The target, an XRE family transcriptional regulator from Pseudomonadota: MITGSQCRAARALVEISRSMLAKRAGVDLISIERFENITGSLVKREMQDVKRALEELGAVFIPENGAGHGVRLKFSNVAAERIAQLECEGGIVANDRVP

The starting binder, a 126-residue nanobody: QVQLVESGGGLVQAGGSLRLSCAASGRTDDILIMGWYRQAPGKQRELVAAIMNQRIRYYGDFVKGRFTISRGNAKNTVYLQMNSLSVEDTAVYYCAAIDVTSPSLDPSNPGSYDYWGQGTQVTVSS

A model of the two together, with the target as the first chain:
């Protein structure tokens, strides 16, 4: 089981749109939107499908154990490029630039 | 339908650099992963690099930091900067893309890719 907050966090970590997640999971976009905004819920099958889609993309959900919920990316499948400084300032297209 | 068009291939001397470009057209909104494969004569296609977004990139083991994949401003174009080229890099380089609904999202599996370009020849002379 995952929360709407975990879903939003995982989606941000793997950097996909809500629309892409809906298509990958086979779950209605509005249902995902309400789930993430805590204004609706997903049925168990939908939640499992959303979770599976995010895991396929590299999200790892940290089980709730009193400390709250967490999400991280899988280790070693991510190579961080040198655009992080500009991303903190809202992203700069020029930094995608080939040297 | 998505169409991928490579450019930038050609002849280059060993130690040199070359930059490949791939432009996607058509229904590109659902493209999740774009990347580059290469195939030398008598060998199977192998992953060179793939990119899902600005932060998540994958490279084949042989790249060893020599190549860099990046995505253009419009996200419909990917680039492969190839530095320190050697004769072993001689191959046809193919652009490829994975749709978000593909049965597999594994960038290192050629079977995951829904769309392929026609390829561009890179020849490294010694």
């Amino acid at each position: 089981m995952i929360t709407g907050s975990q879903c939003r966090a995982a989606r941000a970590l793997v950097e996909i749109s809500r629309s892409m997640l809906a298509k990958r999971a086979g779950v209605d976009l509005i249902s995902i939107e309400r789930f993430e905004n805590i204004t609706g819920s997903l049925v168990k099958r939908e939640m499992q499908d959303v979770k599976r889609a995010l895991e396929e993309l590299g999200a790892v959900f940290i089980p709730e154990n009193g400390a709250g919920h967490g999400v991280r990316l899988k280790f070693s499948n991510v190579a961080a490029e040198r655009i992080a400084q500009l991303e903190c300032e809202g992203g700069i297209v020029a930094n995608d630039r080939v040297p | 339908q998505v169409q991928l068009v490579e450019s930038g291939g050609g002849l280059v001397q060993a130690g040199g650099s070359l930059r490949l470009s791939c432009a996607a057209s058509g229904r590109t909104d659902d493209i999740l992963i774009m990347g580059w494969y290469r195939q030398a004569p008598g060998k199977q296609r192998e992953l060179v690099a793939a990119i899902m977004n600005q932060r998540i990139r994958y490279y084949g083991d042989f790249v060893k930091g020599r190549f860099t994949i990046s995505r253009g401003n419009a996200k419909n174009t990917v680039y492969l900067q190839m530095n320190s080229l050697s004769v072993e890099d001689t191959a046809v380089y193919y652009c490829a893309a994975i749709d978000v609904t593909s049965p597999s999202l594994d960038p290192s599996n050629p079977g995951s890719y829904d769309y392929w370009g026609q390829g561009t020849q890179v020849t490294v002379s010694s």

The site combines the target's nonpolar V14, M20 and L57 with its charged E15, K23 and R24. Initially, the binder's CDR2 loop lies against target V14, E15, V78 and E81, while CDR3 meets target M20, K23, R24 and L57. In CDR1, D30 forms a salt bridge with target K23. Numbering is sequential along each chain and follows no antibody scheme.

All structures and binding changes here are computed, and none is confirmed by measurement. Each variant is made from the parent sequence, meaning the best design so far.

## Variant 1

Q: Is the Q54H+L105H variant predicted to bind the target more strongly?

A: No, it is predicted to bind far more weakly. In the parent, binder L105 rests against target R24 and L57, while binder Q54 grazes target E15 and D96. The variant cannot be placed reliably. Polar histidine may suit the leucine's spot poorly, but either replacement could be responsible.

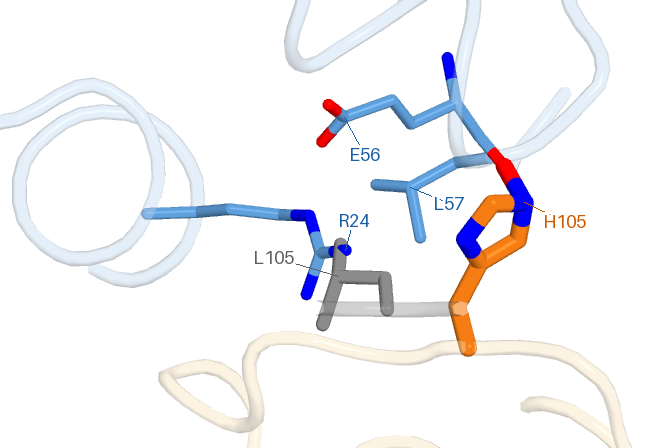
L105H, with the old side chain gray, the new one orange, and target R24, E56 and L57 blue. Here and below, any dashes link polar atoms that lie close in one sampled model; the text goes by what most predictions agree on, which may be fewer bonds.

## Variant 2

Q: Is R57N+S102G expected to increase affinity for the target?

A: No; little change is expected. Binder position 57 trades a salt bridge with target E81 for packing against target R82 as the binder shifts. Glycine at 102 keeps the hydrogen bond to target R24, which uses the binder's backbone.

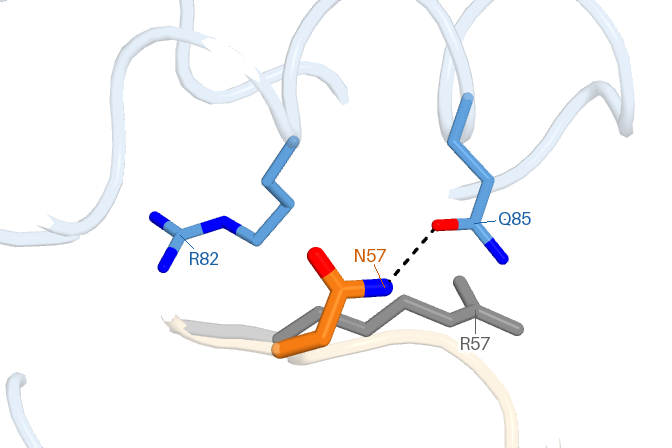
R57N near target R82 and Q85, with the old binder overlaid on the new pose.

## Variant 3

Q: Does L32M+I56W improve or worsen predicted binding?

A: Neither; it looks neutral. Tryptophan gives up the isoleucine's contacts with target V14 and V78, while methionine turns a glancing touch on target M20 into packing. The binder moves, and gains may offset losses.

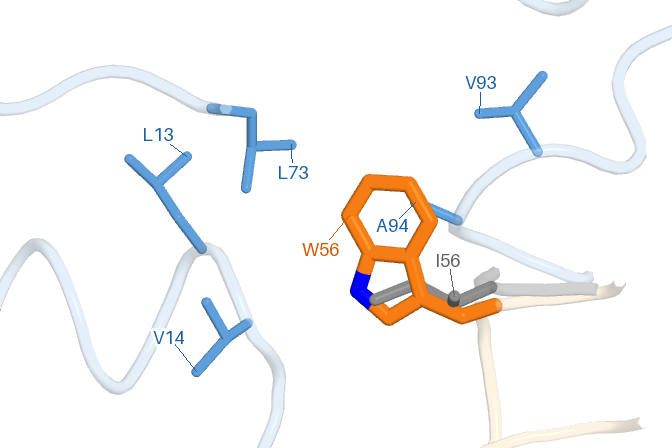
I56W near target L13, V14 and L73, with the old binder overlaid.

## Variant 4

Q: Verdict on Y58Q+L105F?

A: Predicted to be detrimental. Phenylalanine keeps the leucine's partners and adds target E56, but the binder shifts and its I56 leaves target V14 and V78. Binder position 58 loses only a faint touch on target N77. A local gain can accompany losses in another loop.

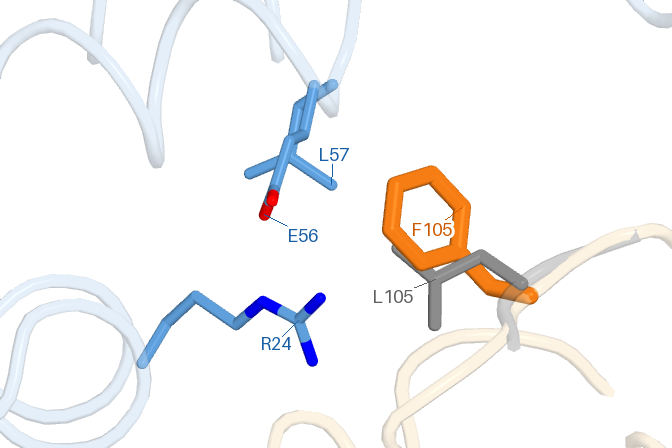
L105F near target R24, E56 and L57, with the old binder overlaid.

## Variant 5

Q: How does R57T fare compared with the parent sequence?

A: It is predicted to fare about equally. Threonine loses the salt bridge to target E81, and CDR2 repacks against target L57 and F75. As in variant 2, that bridge seems dispensable.

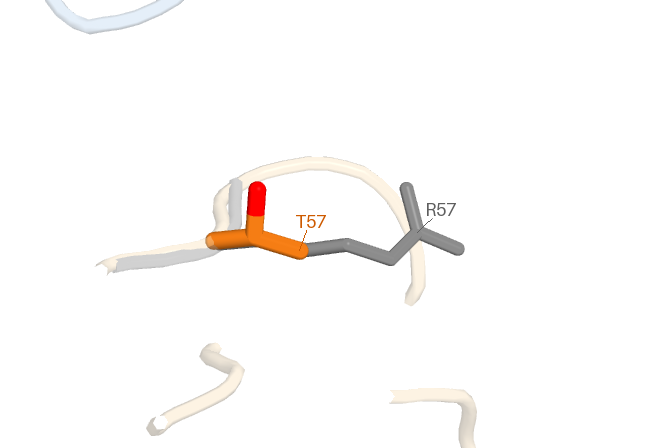
R57T with the old binder overlaid and no target residue near enough to draw.

## Variant 6

Q: Is the binder worse than the parent sequence after Q54I+S102D+L105R?

A: Yes, it is predicted to bind far worse. No reliable pose emerges. Arginine would put a positive charge where leucine packed against target R24, a plausible penalty that cannot be separated from the other replacements.

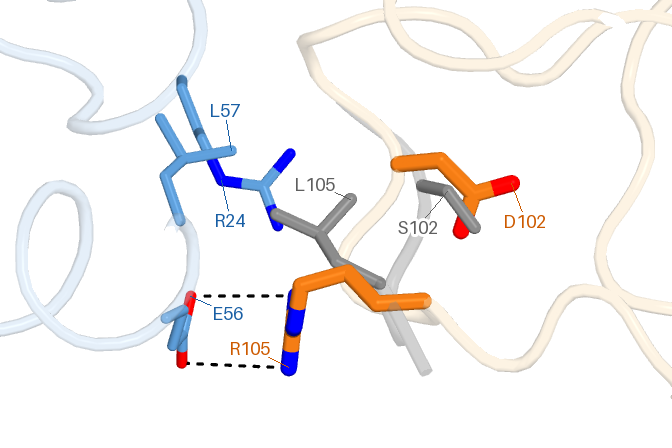
L105R and S102D near target R24, E56 and L57.

## Variant 7

Q: Is the M52Q+N53G variant predicted to bind more strongly?

A: Yes, stronger binding is predicted, and it becomes the parent sequence. Glutamine exchanges the methionine's packing on target V14 for a hydrogen bond to that residue's backbone, a role previously held by binder N53. Glycine only brushes target E15.

In the shifted pose, binder L32 packs against target I16 and L57, and binder R55 hydrogen-bonds to the backbone of target L57, though binder I56 leaves target V14 and V78. Glycine may let the loop resettle, but neither replacement is tested alone.

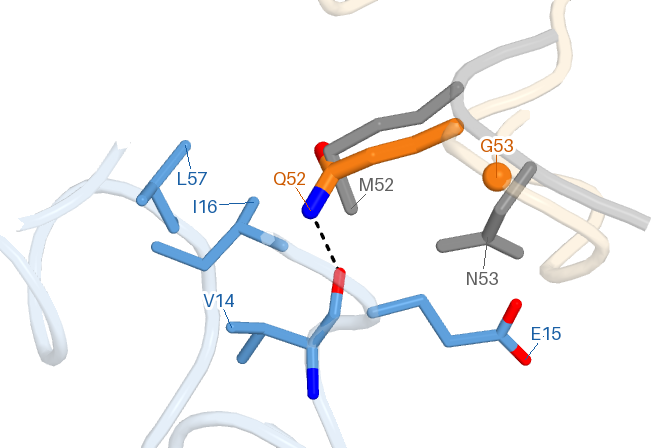
M52Q and N53G near target V14, E15, I16 and L57.

## Variant 8

Q: Is R55Y+Y59N expected to increase affinity?

A: No; it is expected to stay similar. Tyrosine at 55 keeps target L73 and adds target F75, while the hydrogen bond to the backbone of target L57 passes to binder Q52. Asparagine at 59 largely loses target V78, so the exchanges may balance.

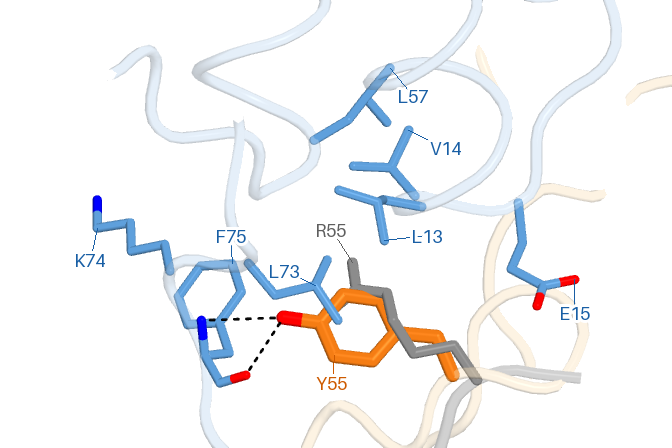
R55Y near target L57, L73 and F75.

## Variant 9

Q: Does R55F+R57W improve or worsen binding?

A: It is predicted to worsen it. Tryptophan gains packing on target L57, G58 and F75, but phenylalanine cannot make the side-chain hydrogen bond of binder R55. As the pose shifts, binder L32 and V100 lose packing on target I16 and R24 respectively, which may outweigh the gain.

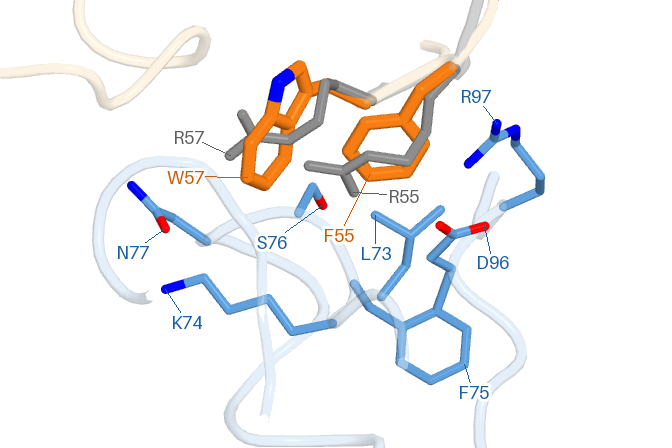
R55F and R57W near target L73, K74 and F75, with the old binder overlaid.

## Variant 10

Q: Verdict on Q52N+R57Y+L105W?

A: Strongly detrimental in the prediction. Without a dependable pose, explanations are tentative. Asparagine may be too short to reach the backbone of target V14, and tryptophan too bulky for the leucine's place against target R24, E56 and L57.

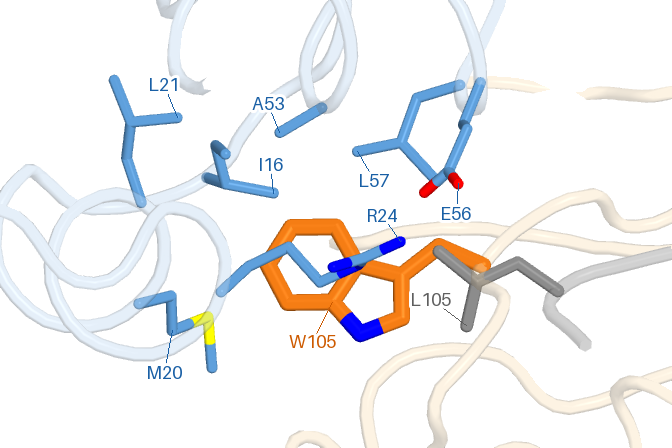
L105W near target M20, R24, E56 and L57.

## Variant 11

Q: How does Q52M+R55H+Y58F fare against the parent sequence?

A: About equally, as modelled. Methionine packs against target V14 instead of hydrogen-bonding to it, histidine bonds to target E15 instead of L57, and position 58 still has no stable contact. The glutamine's bond therefore seems replaceable when other contacts compensate.

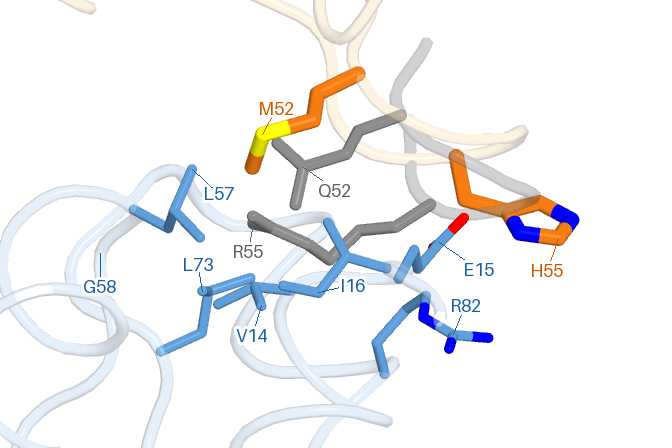
R55H and Q52M near target V14, E15, L57 and L73.

## Variant 12

Q: Is the binder worse after R55S+V100A?

A: Yes, its predicted binding is much worse. Serine bonds to target E15 but loses the arginine's contacts with target L57 and L73. Alanine keeps its backbone bond to target R24 but no longer packs against it. Shrinking both side chains probably leaves too little surface in contact.

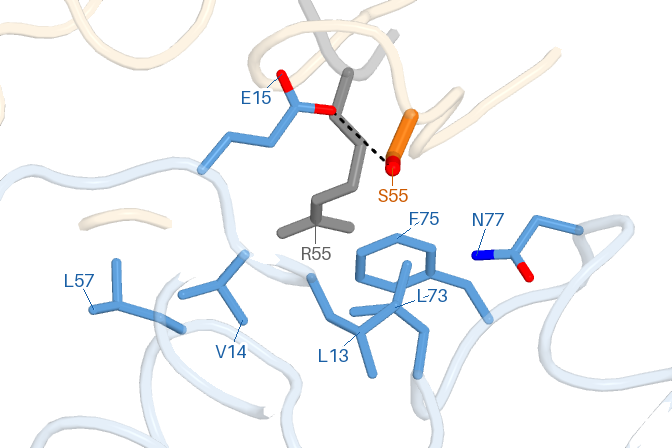
R55S near target E15, L57 and L73.

## Variant 13

Q: Is the Q54R+Y58F+S112A variant predicted to bind more strongly?

A: No, the prediction is comparable. Binder position 54 bonds to target E15 through its backbone, which arginine preserves without adding a salt bridge. The other two positions make little or no contact.

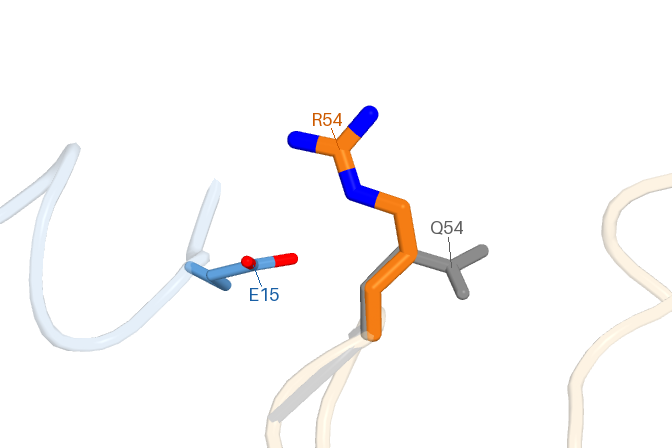
Q54R near target E15, with the old binder overlaid.

## Variant 14

Q: Is Q52L+V100P+T101S expected to increase affinity?

A: No; a decrease is expected. Leucine packs against target L57 but loses the hydrogen bond to target V14. Proline adds target K23, and serine stays peripheral. The shifted binder also loses D30's packing on target K23 and R55's bond to target L57, which may contribute.

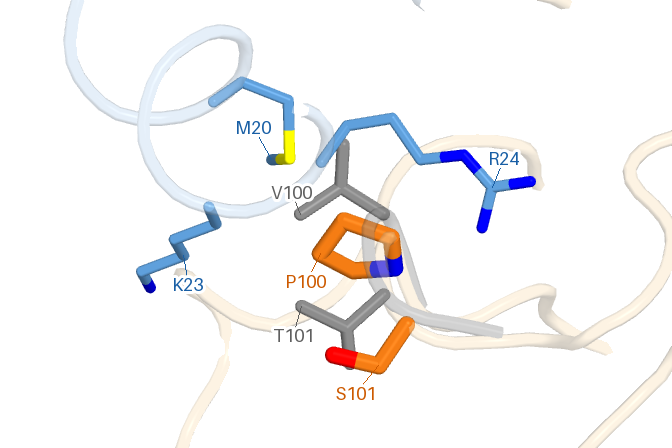
V100P and T101S near target M20, K23 and R24, with the old binder overlaid.

## Variant 15

Q: Does Q54D+S102R improve or worsen binding?

A: It greatly worsens predicted binding. Both positions keep their backbone hydrogen bonds, but aspartate brings a negative charge close to target E15. Repulsion is a likely cause, although the arginine near target R24 could share the blame.

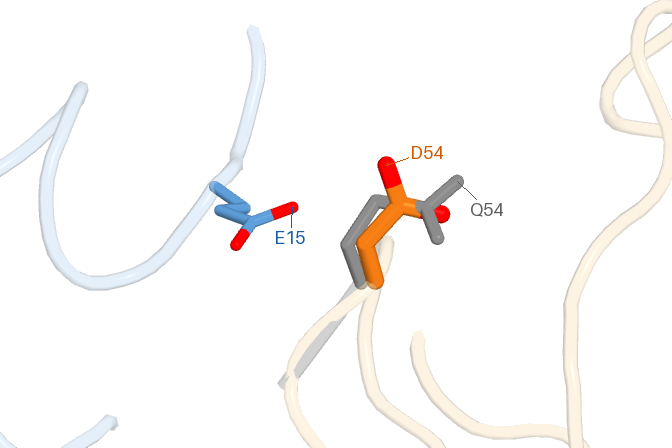
Q54D near target E15, with the old binder overlaid.

## Variant 16

Q: Verdict on V100I?

A: Predicted to be beneficial, so it joins the parent sequence. Isoleucine keeps the valine's packing on target M20 and R24 and its backbone bond to R24, and also reaches target L57. One extra carbon apparently fills this nonpolar patch better.

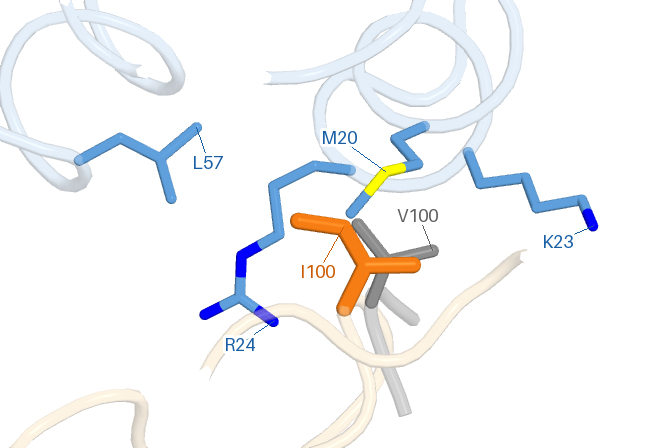
V100I near target M20, K23, R24 and L57.

## Variant 17

Q: How does R57T+Y58F+P103R fare compared with the parent sequence?

A: It is predicted to fare better, and all three replacements carry forward. Their own contacts, faint or absent before and after, do not explain why. The gain may be indirect: the pose shifts, binder I56 gains target V14 and L73, and binder I100 gains target K23, although binder R55 lets go of target L57 and L73.

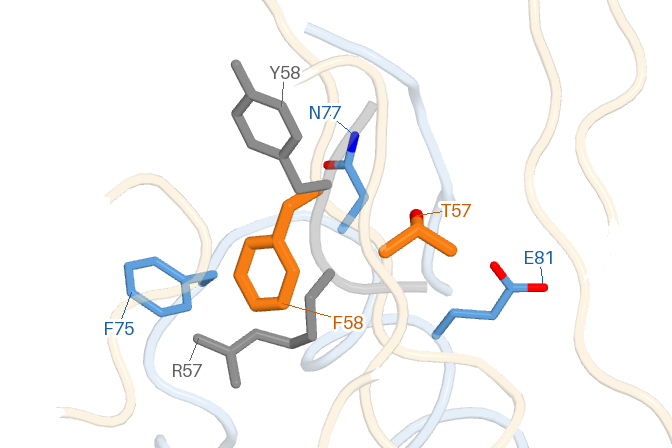
R57T and Y58F near target F75, N77 and E81.

## Variant 18

Q: Is the binder worse after Q52W?

A: Yes, it is predicted to bind far worse. Glutamine bonds to the backbones of both target V14 and L57. Tryptophan keeps only the first bond while packing against target L57 and F75. Its bulk probably displaces the binder, whose L32, I56 and I100 all lose contacts.

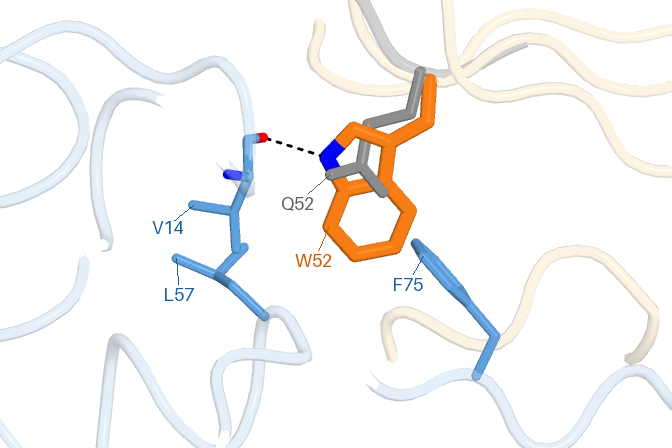
Q52W near target V14, L57 and F75, with the old binder overlaid.

## What this target wants

The best design is variant 17, which carries M52Q+N53G+R57T+Y58F+V100I+P103R. It has a confidently modelled interface and is predicted to bind far better than the start.

Its sequence: QVQLVESGGGLVQAGGSLRLSCAASGRTDDILIMGWYRQAPGKQRELVAAIQGQRITFYGDFVKGRFTISRGNAKNTVYLQMNSLSVEDTAVYYCAAIDITSRSLDPSNPGSYDYWGQGTQVTVSS

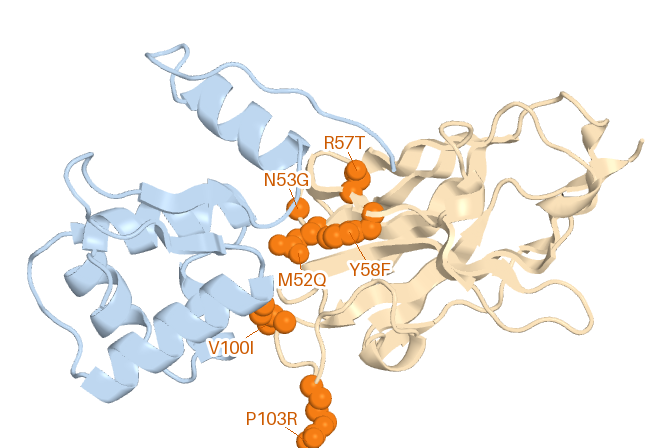
The final complex, with the target pale blue, the binder pale orange, and side chains that differ from the start as orange spheres.

In CDR3, the predictions favor medium-sized aliphatic side chains: isoleucine at 100 against target M20, K23 and R24, and leucine at 105 against target R24 and L57. Every variant replacing that leucine does worse, though none replaces it alone. The backbones of binder positions 100 and 102 bond to target R24. In CDR1, acidic D30 pairs with target K23 and nonpolar L32 covers target L57.

In CDR2, they favor glutamine at 52 together with glycine at 53, the glutamine bonding to the target backbone at V14 and L57. Binder I56 supplies packing on target V14, E15 and L73, while binder positions 54 and 55 hold target E15 through their backbones.

The predictions argue against tryptophan at binder position 52 and, less certainly, against like charges beside target E15 or R24 and against shrinking binder positions 55 and 100 together. Extra aromatic packing brings no predicted gain in these variants, and it often comes with contacts lost elsewhere.